The target, a DUF2508 domain-containing protein from Clostridiaceae: MDRRLILDVVFEKIQYTNEQKEIMYAIEDAKEEWDSANSMFQLVKDPQLIDYAIHKENAAKSKYLFYLAKAKELGICMNLGYTIEKG

The starting design, a 93-residue minibinder: DALERLFRDTYQEMVRIVRDLRREQPGLSSAEVKAALRGKRDRIFRRAADQIRAIVAADPGGSPATKPAIIRYAMQQVINSEDELEALIDFSQ

Modelled complex:
Amino acid sequence: MDRRLILDVVFEKIQYTNEQKEIMYAIEDAKEEWDSANSMFQLVKDPQLIDYAIHKENAAKSKYLFYLAKAKELGICMNLGYTIEKG
Amino acid sequence: DALERLFRDTYQEMVRIVRDLRREQPGLSSAEVKAALRGKRDRIFRRAADQIRAIVAADPGGSPATKPAIIRYAMQQVINSEDELEALIDFSQ
Repeated sequence: MDRRLILDVVFEKIQYTNEQKEIMYAIEDAKEEWDSANSMFQLVKDPQLIDYAIHKENAAKSKYLFYLAKAKELGICMNLGYTIEKG
Repeated sequence: DALERLFRDTYQEMVRIVRDLRREQPGLSSAEVKAALRGKRDRIFRRAADQIRAIVAADPGGSPATKPAIIRYAMQQVINSEDELEALIDFSQ
């Protein structure tokens, strides 16, 4: 399911500041970048390209965690579709 | 895929630990829940590492040069999932 579309529905029902919305979109974009970097690993067989994929994923992880920390500072509610139970 | 199943099972074990702590000790702060999870992390990670090595060793298609990189990648996925769970604990009840 497209996480940005889920956010659009949430924003129709719950008022957030523009800064909060930007952070929430940034979280979803960073998570999509992370998932994309993970998927690319399956396409490479060269050990050096595997190491590159690891570094790319770690950068995406750092970006995602940074925006989660910003969301915490802003008091943003947890109902962003980031359930602990994601599988 | 055995690795994907391992990643899912390992993450769900950590989620279960968090859920059980919150149910049994509802007064714990997010910081205390994270500390309790970290107390179990070394055992969880060591078991995951042993399972990853076994899965990779059993794979007939891997080359000697590629297997160590696959093991590092797989272990990084386990580490990343714990990092993510700790961050999400701040947003959950």

The site is a largely helical surface of the target, mixing aromatic and aliphatic side chains with charged ones. The binder meets it mainly through its third helix, with help from its first. All structures here are models, so every effect on binding is a prediction and not a measurement. Each design is made from the best so far, called the parent, and mutated residues always belong to the binder.

We begin with p.Ala65Ser/p.Glu84Gln, both in helix 3. Ala65 grazes the target's Pro47, while Glu84 forms a salt bridge with its Lys31, lies against Trp34 and Tyr64, and hydrogen-bonds to Tyr64. For binding, the pair is predicted to be detrimental. The variant cannot be placed reliably on the target. Glutamine keeps glutamate's shape without its charge, so the lost salt bridge is a plausible cause, though the serine may contribute.

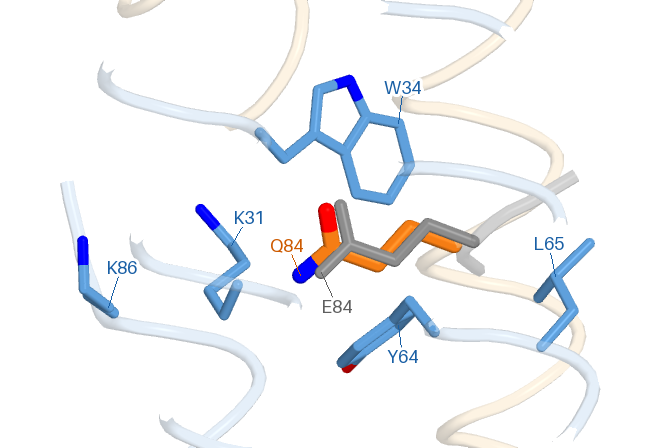
Position 84, with the old glutamate in gray, the new glutamine in orange, and target residues including Lys31, Trp34 and Tyr64 in blue. Throughout, dashed lines are the polar contacts of just the one model drawn; only those that persist from model to model count as bonds in the text.

In p.Tyr73Met/p.Leu88Phe, Tyr73 starts out hydrogen-bonded to the target's Asn38 and resting on Phe41 and Ile54, while Leu88 meets its Leu68. The target is expected to find this variant a looser partner. No dependable binding mode emerges. Methionine has neither ring nor hydroxyl, and phenylalanine may crowd a spot that fits leucine.

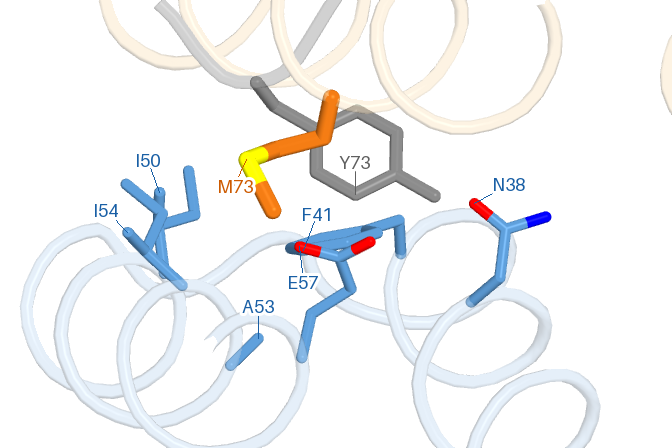
The p.Tyr73Met mutation near the target's Asn38, Phe41 and Ile54.

Next is p.Tyr11Arg/p.Pro68Ala. Tyr11, in helix 1, hydrogen-bonds to the backbone of the target's Ile84 and leans on Lys86; Pro68, in helix 3, has no lasting partner. Predicted engagement of the target intensifies, and this design becomes the parent. Arg11 only brushes the target's Thr83 and Ile84, and Ala68 makes no regular contact, so the contacts do not explain the gain. Replacing proline may steady the helix by restoring a backbone hydrogen-bond donor.

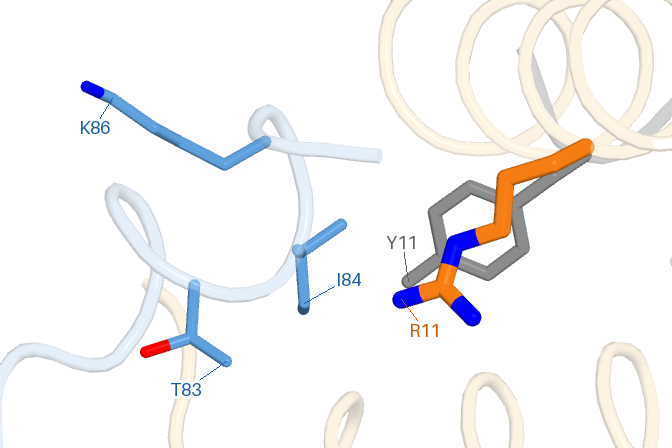
The p.Tyr11Arg mutation beside the target's Thr83, Ile84 and Lys86.

Consider p.Gln12Tyr/p.Asp90Gln. Gln12, in helix 1, skims the target's Gly87, and Asp90, in helix 3, lies against its Lys72 in a salt bridge. The likely effect is that binding gets weaker. The modelled placement becomes uncertain. Losing the charge opposite Lys72 could account for this, as could the added bulk of tyrosine.

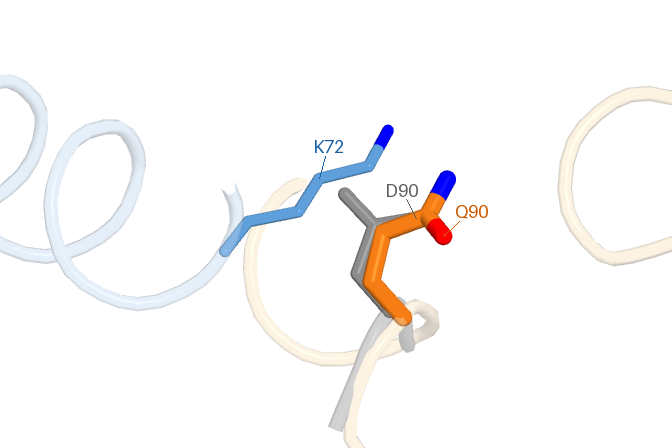
The p.Asp90Gln mutation opposite the target's Lys72.

In p.Glu4Asp/p.Gln76Val/p.Asp83Gly, the original residues respectively hydrogen-bond to the target's Gln42, rest against Asn58 and pair with the charge of Lys61. In the prediction, this binder falls far short of the parent. Its position is unresolved. Aspartate shortens the reach at position 4, glycine removes a salt bridge, and both valine and glycine suit a helix less well, so several costs may add up.

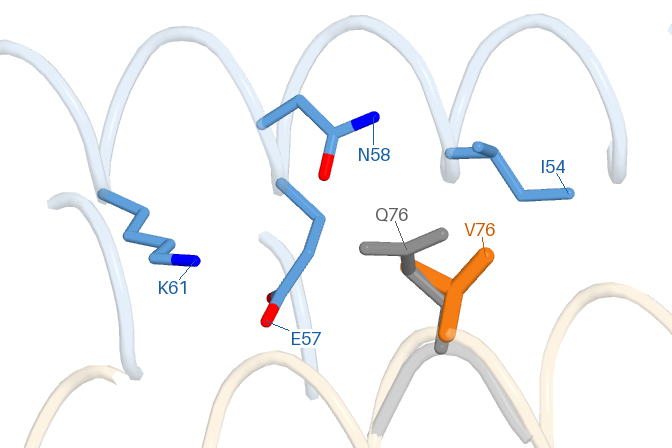
The p.Gln76Val mutation near the target's Ile54, Asn58 and Lys61.

The design p.Gln77Leu/p.Glu84Tyr/p.Gln93Ser replaces Gln77, which hydrogen-bonds to the target's Asn38 and Glu57, along with Glu84, the partner of its Lys31, Trp34 and Tyr64, and the free terminal Gln93. For binding, the set is predicted to be severely detrimental. No trustworthy complex results. Position 84 again loses its charge, and leucine puts a nonpolar group against polar neighbours; either could matter.

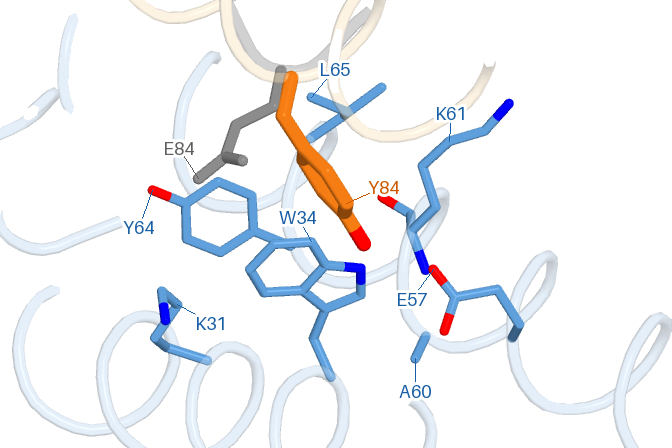
The p.Glu84Tyr mutation among the target's Lys31, Trp34, Lys61 and Tyr64.

With p.Ile70Leu/p.Gln76Leu we stay in helix 3, where Ile70 lightly touches the target's Phe41 and Ile50, and Gln76 sits against its Asn58. The target is expected to find this a much looser partner. The binder has no well-defined placement. Both designs that make position 76 hydrophobic fare badly, suggesting that Asn58 prefers a polar neighbour, although neither isolates that mutation.

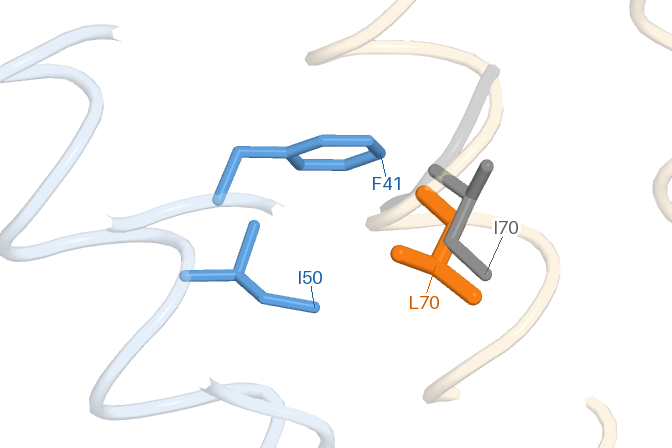
The p.Ile70Leu mutation beside the target's Phe41 and Ile50.

Now take p.Thr10Val/p.Arg11Tyr/p.Asn80Thr. Thr10 has no regular partner, and Arg11 brushes the target's Thr83 and Ile84. Asn80, in helix 3, lies against the target's Trp34 and Lys61 and hydrogen-bonds to Glu57 and Lys61. Predicted engagement wanes sharply. The model gives no dependable contacts. Asparagine's amide can donate and accept hydrogen bonds at once, and the shorter threonine probably cannot span the same partners, though restoring Tyr11 may also cost something.

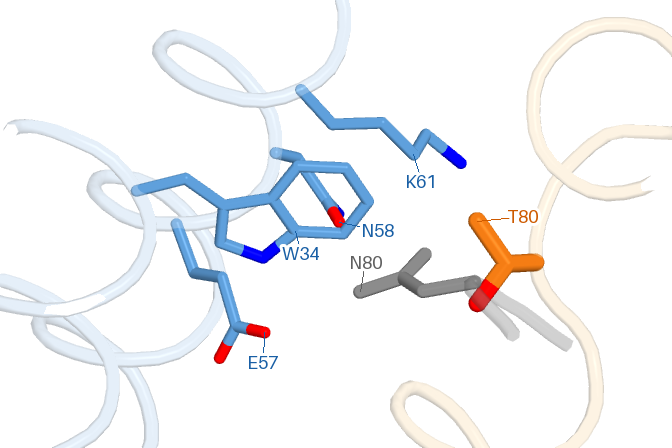
The p.Asn80Thr mutation overlaid on the parent's pose, with the target's Trp34, Glu57, Asn58 and Lys61.

In p.Leu85Ala/p.Phe91Arg, Leu85 initially meets the target's Ile84, and Phe91 nestles among its Leu68, Ala71, Lys72, Met78 and Leu80. The likely effect is that binding gets much weaker. The docking is unreliable. Arginine would bring a positive charge into a mostly hydrophobic patch bordered by lysine, while alanine would give up nonpolar surface.

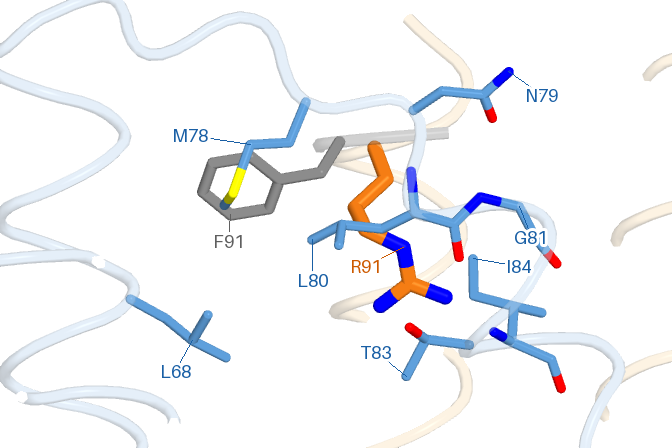
The p.Phe91Arg mutation overlaid on the parent's pose, near the target's Leu68, Met78 and Leu80.

The design p.Ile70Met/p.Leu88Phe/p.Phe91His alters the same Phe91, together with Leu88, against the target's Leu68 and Ile84, and Ile70, at the edge of its Phe41 and Ile50. This binder is computed to underperform the parent by a wide margin. Its arrangement on the target is again unclear. Histidine keeps a ring but is smaller and more polar, so the patch may need hydrophobicity as well as flatness. The other mutations could share the blame.

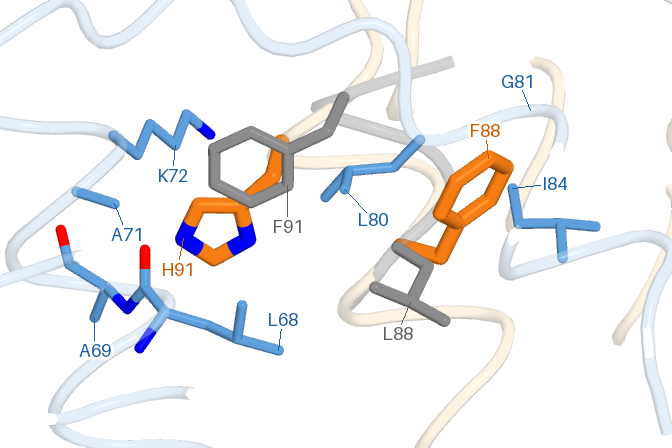
The p.Phe91His and p.Leu88Phe mutations overlaid on the parent's pose, by the target's Leu68, Ala71, Lys72 and Ile84.

Turn to p.Glu4Asn/p.Arg72His/p.Asn80Arg. Glu4 hydrogen-bonds to the target's Gln42, Arg72 forms a salt bridge with its Asp51, and Asn80 links its Glu57 and Lys61. For binding, the combination is predicted to be highly detrimental. No binding mode stands out. Histidine is short and mostly neutral, a poor substitute opposite Asp51, and arginine at position 80 would bring bulk and like charge close to Lys61.

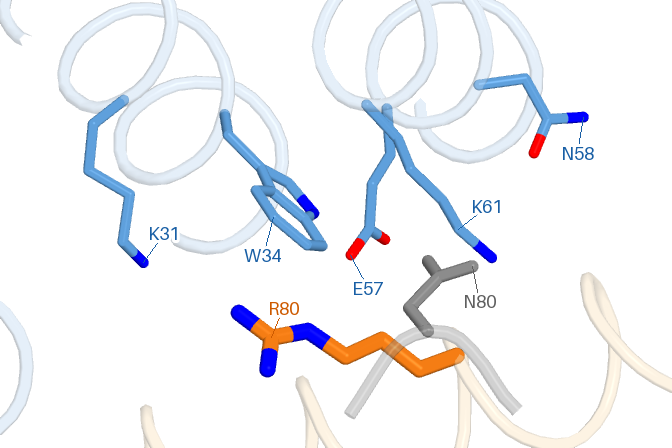
The p.Asn80Arg mutation among the target's Trp34, Glu57, Asn58 and Lys61.

In p.Tyr73Leu/p.Gln93His, we return to the tyrosine that contacts the target's Asn38, Phe41 and Ile54, and to the unengaged final residue. The target should find this a far looser partner, by prediction. The complex is poorly defined. Since Gln93 has no steady partner, the tyrosine is the likelier cause: leucine, like methionine, is hydrophobic but lacks the ring and hydroxyl.

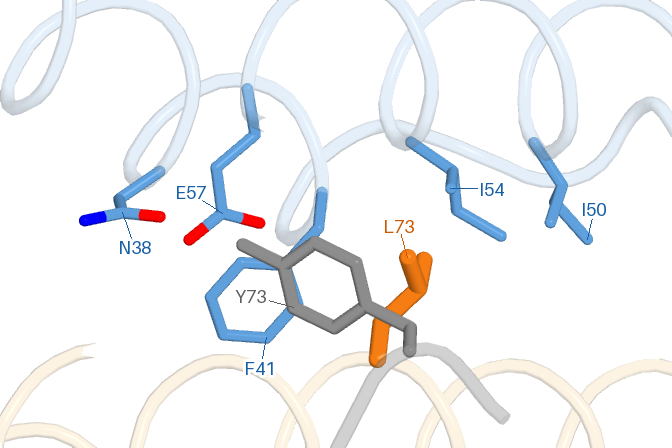
The p.Tyr73Leu mutation facing the target's Asn38, Phe41 and Ile54.

Next comes p.Ala69Met/p.Ile89Arg, in helix 3. Ala69 sits against the target's Pro47 and Ile50, and Ile89 just reaches its Ile84. Predicted engagement wanes. The placement is too uncertain to read contacts from. Where a methyl group already meets the target, methionine may have too little room, though the new charge at position 89 is another candidate.

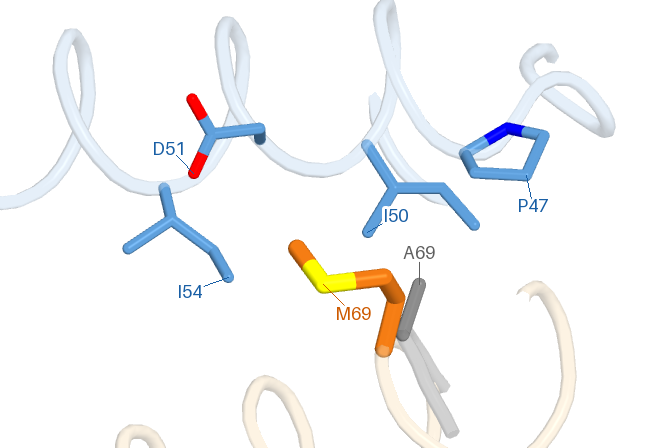
The p.Ala69Met mutation near the target's Pro47 and Ile50.

In p.Ala65Gly/p.Ala69Gly, both alanines rest on the target's Pro47, and Ala69 also on Ile50. The likely effect is that binding gets neither stronger nor weaker, so the parent stays. Gly65 retains a faint contact with Pro47, and Gly69 with Ile50. These methyl groups apparently contribute little, and position 69 seems to tolerate shrinking better than growing.

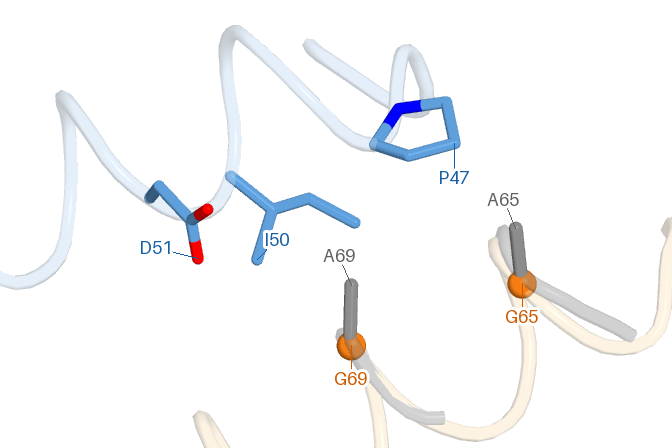
The p.Ala69Gly and p.Ala65Gly mutations by the target's Pro47, Ile50 and Asp51.

Consider p.Ile70Thr/p.Gln77Arg/p.Glu82Gln, all in helix 3. Ile70 grazes the target's Phe41 and Ile50, Gln77 hydrogen-bonds to its Asn38 and Glu57, and Glu82 has no regular partner. This binder is computed to far outperform the parent, and replaces it. Thr70 now sits against Phe41, Arg77 lies along Asn38 without the old hydrogen bonds, and Gln82 remains unengaged. The binder's Asn80 gains a hydrogen bond to the target's Asn58. The smaller threonine may let the helix seat more closely, and the added positive charge may suit Glu57, although no salt bridge appears. Credit cannot be assigned to one mutation.

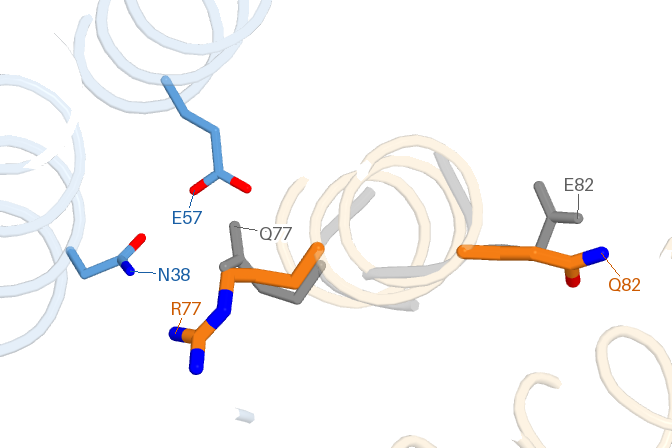
The p.Gln77Arg and p.Glu82Gln mutations, with the target's Asn38 and Glu57.

In p.Arg19Leu/p.Thr66Ile, Arg19 of helix 1 has by now only a glancing contact with the target's Glu85, and Thr66 of helix 3 hydrogen-bonds to the backbone of its Lys45. For binding, the pair is predicted to be beneficial, and it is kept. Leu19 rests against Glu85, and Ile66 against Lys45 and Pro47. Even charged residues offer nonpolar carbon atoms, and covering these and the proline ring plausibly outweighs the lost hydrogen bond.

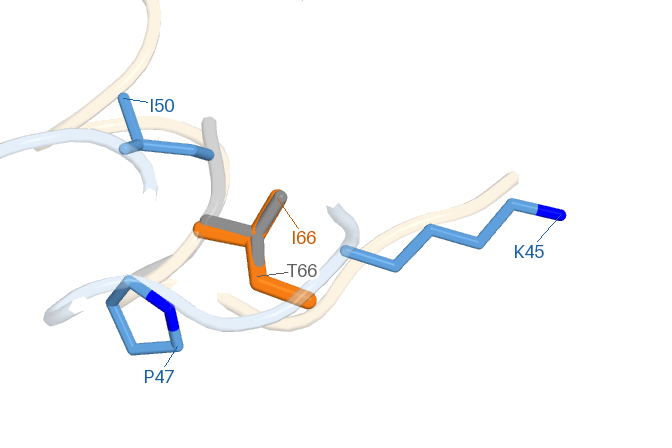
The p.Thr66Ile mutation beside the target's Lys45, Pro47 and Ile50.

The best design overall thus carries p.Tyr11Arg/p.Arg19Leu/p.Thr66Ile/p.Pro68Ala/p.Ile70Thr/p.Gln77Arg/p.Glu82Gln. It is predicted to bind far better than the start, and its interface is modelled with confidence.

Its sequence: DALERLFRDTRQEMVRIVLDLRREQPGLSSAEVKAALRGKRDRIFRRAADQIRAIVAADPGGSPAIKAATIRYAMQRVINSQDELEALIDFSQ

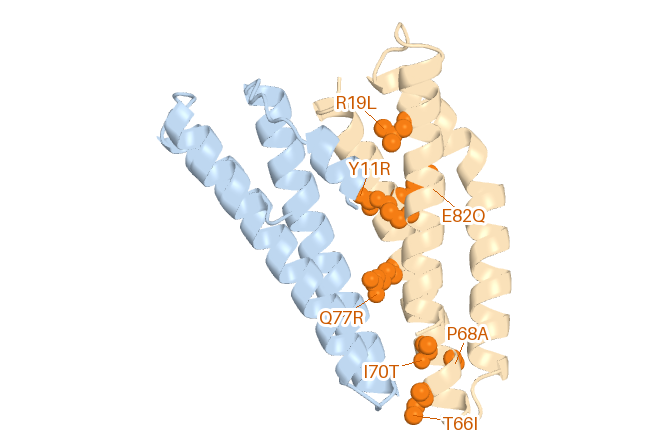
The final complex, with the target in pale blue, the binder in pale orange and the side chains that differ from the start as orange spheres.

What does this target want from a binder? Since mutations always came in groups, each preference is an inference. The predictions favor an interface carried by helix 3, with tyrosine at 73 against the target's Asn38, Phe41 and Ile54, a compact amide at 80 among its Glu57, Asn58 and Lys61, and phenylalanine at 91 in the patch around its Leu68 and Met78. They favor matched charges: binder Arg72 opposite Asp51, and binder Asp83, Glu84 and Asp90 opposite Lys61, Lys31 and Lys72 respectively. Around these anchors, they favor hydrophobic side chains at binder positions 19 and 66, small ones at 69 and 70, glutamine at 76 and arginine at 77. They argue against removing the paired charges, making 73 or 76 aliphatic, putting a polar residue at 91, or adding bulk at 69 or 88.